# Isopentenyl-diphosphate delta-isomerase: minibinder edits, round by round

The target is isopentenyl-diphosphate delta-isomerase from Candidatus Beckwithbacteria.

Target sequence: MQQDLISLNDQVILVNKKDQILGIANKLQAHLGSAQLHRAVSVQIFNSKQELLIQQRSKDKMLFPLLWANTVCTDVRPYENYLQAANRRLKEEFGLQADLTPQFKFYYTAPSGSRAAEKEIDQVFSGRTDHRPQPNPKEIQAWQYLSLKQLKTAPLNYAPWFKLILKKMLSSAIFKA

Starting binder, 70 residues: MLKIEVEVDGKKYVLVGKVLNGKYLILKVPNPKGTYEEVVIPYDKNLSKEEIEKEVKELLKKFLEGYEKQ

The structures and the effects on binding described here are all computed, not measured: each effect is a call based on how a structure prediction model judged the interface.

## Round 1: Glu37Asp

Glu37 sits on the binder's fourth strand, where it made a hydrogen bond to the target's Asn81. The edit kept the negative charge but shortened the side chain by one carbon.

Glu37Asp was favored by the calculation and became the best design so far. Asp37 kept the hydrogen bond to Asn81 and also lay against that residue. At the end of the binder's helix, Gln70 picked up a contact with the target's Asn87. A likely reason is that the shorter acid fits more closely beside Asn81.

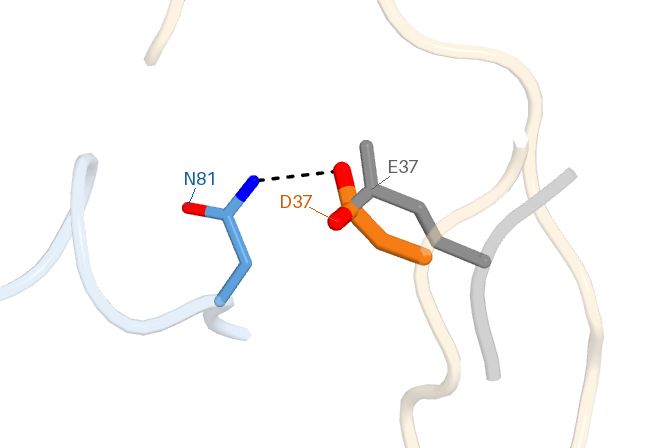
Glu37Asp, with the old side chain in gray, the new one in orange and the target's Asn81 in blue. Throughout, dashed lines are the polar contacts of just the one model drawn; the description keeps to bonds found in a majority of the models.

## Round 2: Val39Leu

Val39, two residues along the same strand, rested on the target's Tyr79. The edit exchanged one greasy side chain for a larger one.

The calculation favored this edit too, and it was carried forward. Leu39 stayed on Tyr79. Around it the contacts shifted: the binder's Glu55 and Glu58 reached the target's Gln2 and Leu5, while Pro42 let go of Leu8 and Phe63 let go of Asn81. Leucine probably offers the tyrosine ring more hydrophobic surface than valine does.

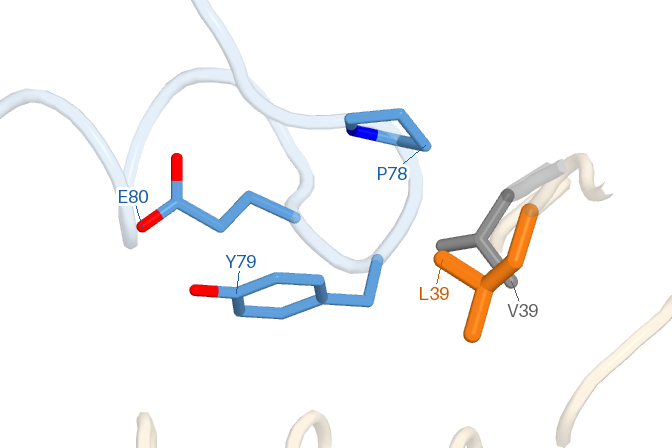
Val39Leu beside the target's Pro78, Tyr79 and Glu80.

## Round 3: Ile26Leu, Ile41His and Lys69Asn

Three edits came together. Ile26, on the third strand, lay against the target's Ile21. Ile41, on the fourth strand, made only slight contact with Leu8, and Lys69, near the end of the helix, only slight contact with Gln97.

The set was favored by the calculation and became the best design so far. Leu26 still covered Ile21, His41 still grazed Leu8, and Asn69 lightly met Lys91 as well as Gln97. Elsewhere, the binder's Glu38 gained Ile21 and Gln70 gained Leu83, while Glu55 lost Gln2. The contacts at the edited positions hardly changed, so they do not show which edit helped.

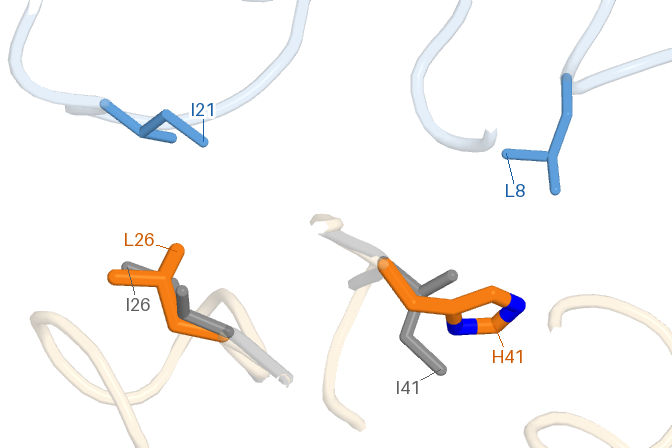
Ile26Leu and Ile41His, with the target's Leu8 and Ile21.

## Round 4: Leu39Arg and Glu58Asp

Leu39 was resting on the target's Tyr79. Glu58, on the helix, had only a slight contact with Leu5. The first edit put a long, positively charged side chain in a greasy spot; the second shortened an acid.

The pair was strongly disfavored by the calculation, so the best design so far stayed as it was. On paper Arg39 gained a good deal: its side chain hydrogen-bonded to the backbone of Tyr79 and to Gln84, and it also touched Glu80 and Asn81. Asp58 had no lasting contact. Glu38 lost Ile21, and Tyr67 lost its packing against Gln84. The cost of placing a charge where a greasy side chain had been may have outweighed the new bonds, though the two edits were not tested apart.

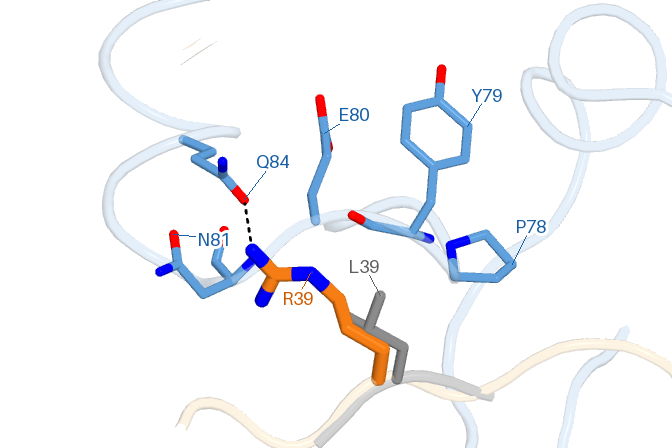
Leu39Arg among the target's Pro78, Tyr79, Glu80, Asn81 and Gln84.

## Round 5: Tyr24Val and His41Leu

Tyr24, on the third strand, lay over the target's Gly23 and Ile24, and its side chain hydrogen-bonded to the backbone of Ile24. His41 only grazed Leu8.

This pair was disfavored by the calculation and was not kept. Val24 still covered Gly23 and Ile24 but could not make the hydrogen bond, Leu41 had no lasting contact, and the binder's Val40 lost its hold on Ile13. The missing hydrogen bond is a plausible part of the loss, but His41Leu may have contributed.

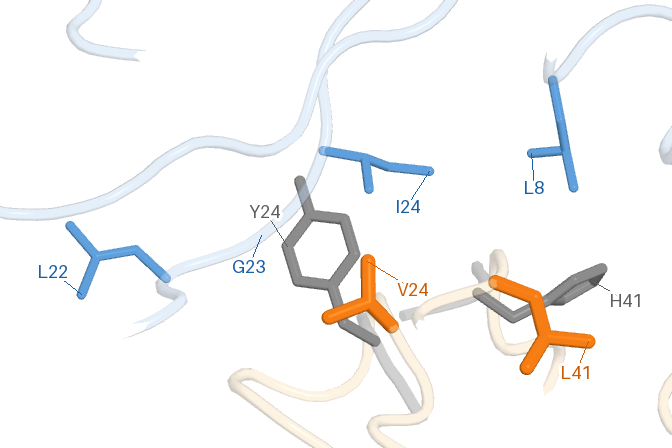
Tyr24Val and His41Leu, with the target's Leu8, Leu22, Gly23 and Ile24.

## Round 6: Tyr67Phe

Tyr67, late in the helix, hydrogen-bonded to the target's Asn81 and packed against Gln84. The edit removed only the hydroxyl group.

The calculation was neutral on this one, and the best design so far was left unchanged. Phe67 kept its place against Gln84 and lost the bond to Asn81, while Gln70 lost Leu83. That hydrogen bond seems to have carried little weight in the prediction.

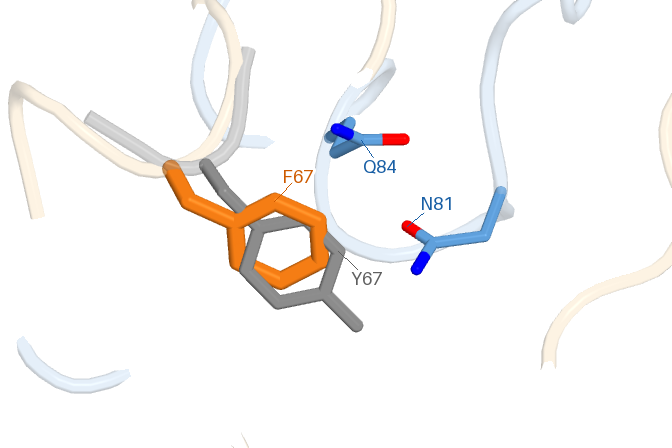
Tyr67Phe, with the target's Asn81 and Gln84.

## Round 7: Leu39Phe

Position 39 was edited again, this time alone. Leu39 rested on the target's Tyr79, and the edit replaced it with a larger, aromatic side chain.

Leu39Phe was strongly disfavored by the calculation and was dropped. Phe39 still covered Tyr79 and even added Glu80, while Glu38 lost Ile21. The contact list alone does not explain so large a drop; the ring may simply be too bulky for the space.

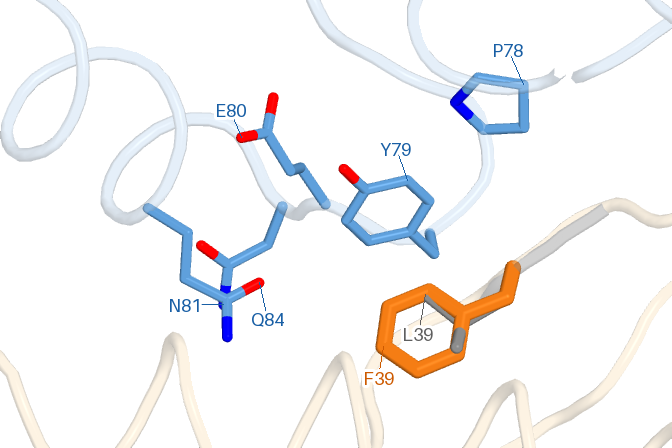
Leu39Phe near the target's Pro78, Tyr79, Glu80, Asn81 and Gln84.

## Round 8: Glu38Ile, Leu39Ile and Glu55Asp

Glu38 lay against the target's Ile21, its neighbor Leu39 against Tyr79, and Glu55, on the helix, had no lasting contact. The edits put isoleucine at both strand positions and a shorter acid at position 55.

Taken together, they were neither favored nor disfavored by the calculation, and the best design so far stood. Ile38 and Ile39 kept their predecessors' contacts, and Asp55 still met nothing lasting. Val40, however, lost its packing on Ile13 and Pro78. Isoleucine is greasy and close to leucine in size, which may be why position 39 appeared to accept it.

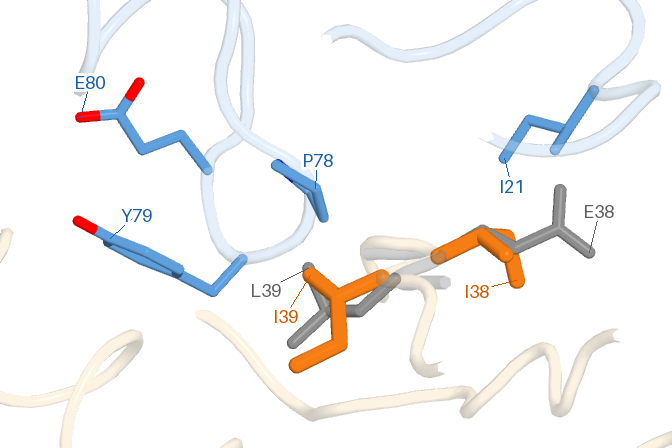
Glu38Ile and Leu39Ile, with the target's Ile21, Pro78, Tyr79 and Glu80.

## Round 9: Asp37Ser, Val40Asn and Phe63Ile

All three positions were in contact with the target. Asp37 held Asn81. Val40 sat among Ile13, Ile21, Ile24 and Pro78, with a backbone-to-backbone hydrogen bond to Pro78. Phe63, on the helix, packed against Gln84, and its backbone hydrogen-bonded to the same residue.

The combination was strongly disfavored by the calculation and went no further. The model could not place this variant reliably, so there are no new contacts to read. Putting a polar asparagine among greasy target residues is a likely problem, but the losses of the acid and the aromatic ring cannot be separated from it.

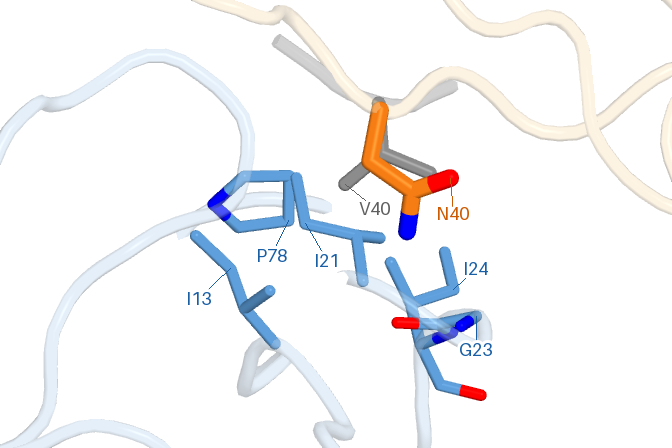
Val40Asn, the variant laid onto the earlier design's pose, with the target's Ile13, Ile21, Gly23, Ile24 and Pro78.

## Round 10: Pro42Ile

Pro42, toward the end of the fourth strand, packed against the target's Ile24. The edit replaced it with a greasy side chain of a different shape.

Pro42Ile made little difference in the calculation, and the best design so far kept its proline. Ile42 packed against Ile24 just as Pro42 had. Both side chains are hydrophobic, which is probably what this contact needs.

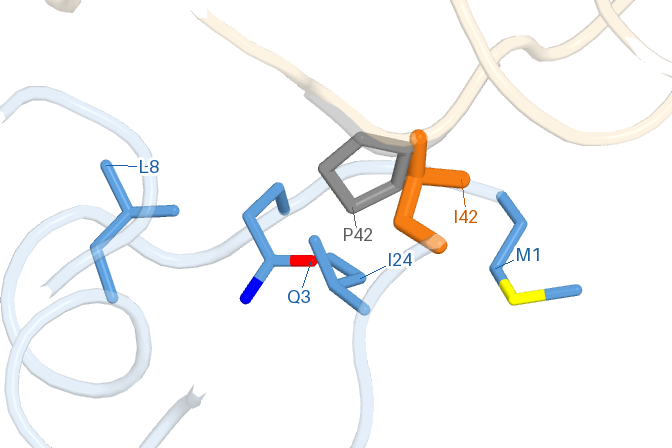
Pro42Ile, with the target's Met1, Gln3, Leu8 and Ile24.

## Round 11: Leu20Met, Tyr67Leu and Asn69Tyr

Leu20, on the second strand, covered the target's Leu22. Tyr67 bonded to Asn81 and packed against Gln84, and Asn69 only brushed Lys91 and Gln97.

The calculation saw no real change from the trio, which was not carried forward. Met20 touched Ile21, Leu22 and Gly23 only lightly. Leu67 kept Gln84 but lost the bond to Asn81. Tyr69 packed against Lys91, and its backbone hydrogen-bonded to Gln97. Gains at position 69 may have offset losses at the other two, but the round cannot show that.

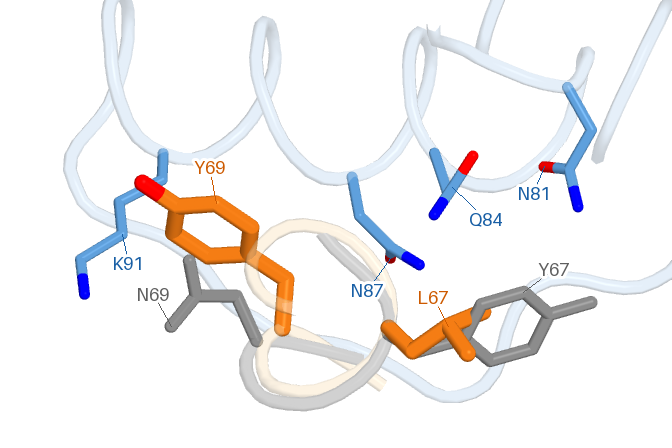
Asn69Tyr and Tyr67Leu, with the target's Asn81, Gln84, Asn87 and Lys91.

## Round 12: Leu59Tyr

Leu59, midway along the helix, packed against the target's Tyr79. The edit brought in a larger side chain with a hydroxyl group.

Leu59Tyr was disfavored by the calculation, and leucine stayed. Yet Tyr59 touched more of the target: it packed against Leu8, Pro78 and Tyr79, and its side chain hydrogen-bonded to the backbone of Pro78 and Tyr79. Those contacts do not explain the result; the extra bulk may have been hard to fit.

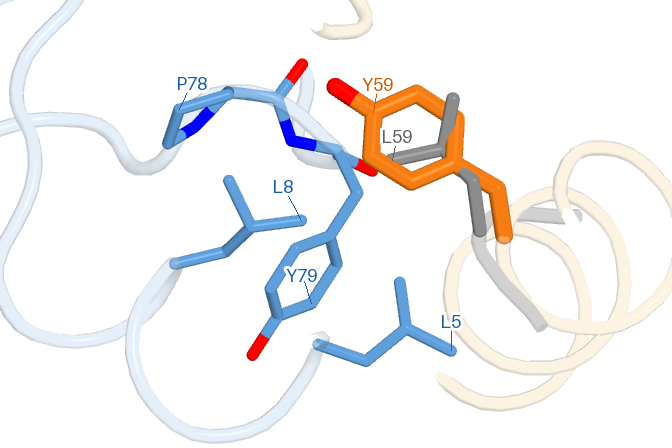
Leu59Tyr, with the target's Leu5, Leu8, Pro78 and Tyr79.

## Round 13: Leu39Phe, Lys54Thr and Glu55Lys

Leu39 packed against the target's Tyr79, while Lys54 and Glu55, both on the helix, had no lasting contact. Here Leu39Phe came with two edits that changed the helix's charge.

The set was strongly disfavored by the calculation, and the best design so far remained in place. Phe39 stayed on Tyr79, Thr54 met nothing lasting, Lys55 came just within reach of Asp4, and the binder's Leu59 gained Leu5. Since Leu39Phe alone had fared just as badly, the bulky ring is the likeliest cause.

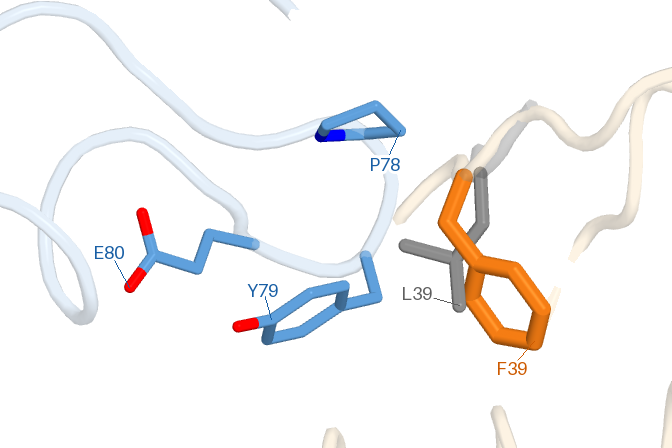
Leu39Phe beside the target's Pro78, Tyr79 and Glu80.

## Round 14: Glu55Asn and Phe63Tyr

Glu55 had no lasting contact with the target. Phe63 packed against Gln84, with a backbone hydrogen bond to it. One edit removed a charge, and the other added a hydroxyl group to an aromatic ring.

The pair was favored by the calculation and became the best design so far. Tyr63 repeated both of Phe63's contacts, and Asn55 still touched nothing lasting. The contacts therefore do not explain the gain, and the two edits cannot be told apart.

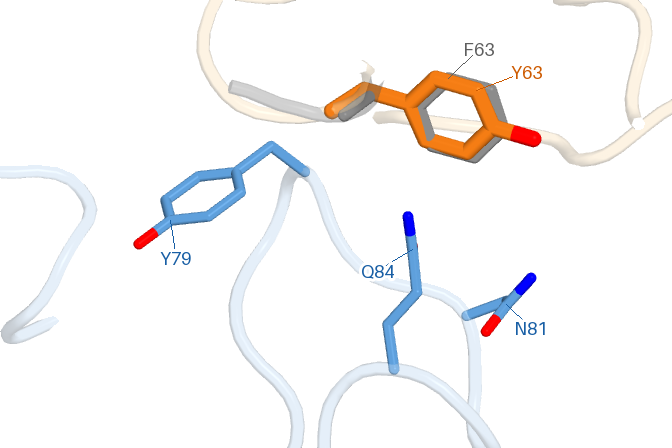
Phe63Tyr, with the target's Tyr79, Asn81 and Gln84.

## Round 15: Leu26Ile and Asn69Trp

Leu26 packed against the target's Ile21, and Asn69 lightly touched Lys91 and Gln97. The edits changed the shape of one greasy side chain and put a large aromatic one near the end of the helix.

They came out even in the calculation, so the best design so far was kept. Ile26 still covered Ile21, and Trp69 packed against Asn87 and Arg88. Meanwhile Glu38 lost Ile21, and Val40 lost its packing on Ile13 and Pro78. The new aromatic contact may have been offset by these losses.

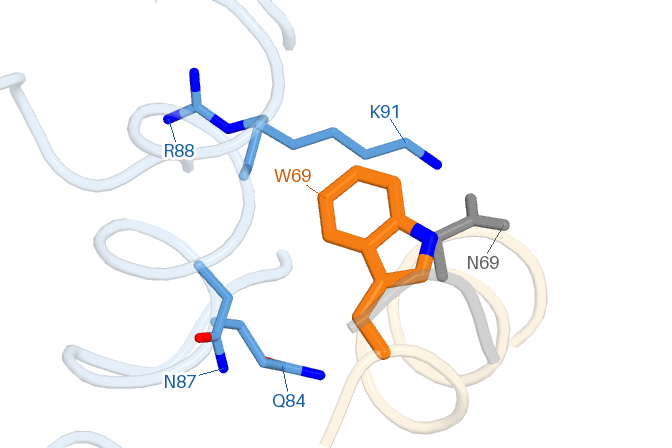
Asn69Trp, with the target's Gln84, Asn87, Arg88 and Lys91.

## The final design

The overall best was the design from round 14, strongly favored by the calculation over the starting binder. It carries Leu26, Asp37, Leu39, His41, Asn55, Tyr63 and Asn69.

Final binder sequence: MLKIEVEVDGKKYVLVGKVLNGKYLLLKVPNPKGTYDELVHPYDKNLSKEEIEKNVKELLKKYLEGYENQ

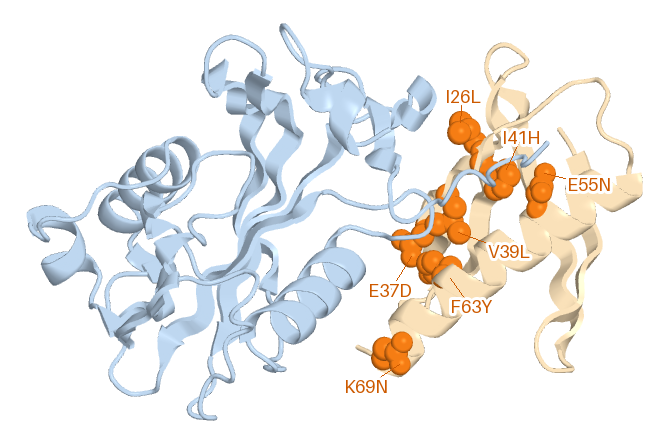
The whole final complex, target pale blue and binder pale orange, with the side chains that differ from the start as orange spheres.

## What this target wants from a binder

The predictions favor a greasy fourth strand with an acid at its start. Position 37 suits a short acid facing the target's Asn81. Position 39, over Tyr79, wants a mid-sized aliphatic side chain: leucine improved on valine, and isoleucine seemed tolerated among other edits. Phenylalanine is best avoided there, and probably arginine. Valine at position 40 fills a hydrophobic patch; asparagine looks risky, though it was tried only alongside other edits.

Leucine suits position 59 better than tyrosine. Tyrosine at position 24 looks worth keeping for its bond to the backbone of Ile24, with some doubt because its replacement was paired. Position 26 needs a greasy side chain against Ile21, and position 42 one against Ile24. Tyrosine at position 63 belongs to the best design, but its own share of the gain is unknown. Positions 67 and 69 appear more forgiving.

Extra contacts are no guarantee: Arg39 and Tyr59 both gained them in variants the calculation disfavored.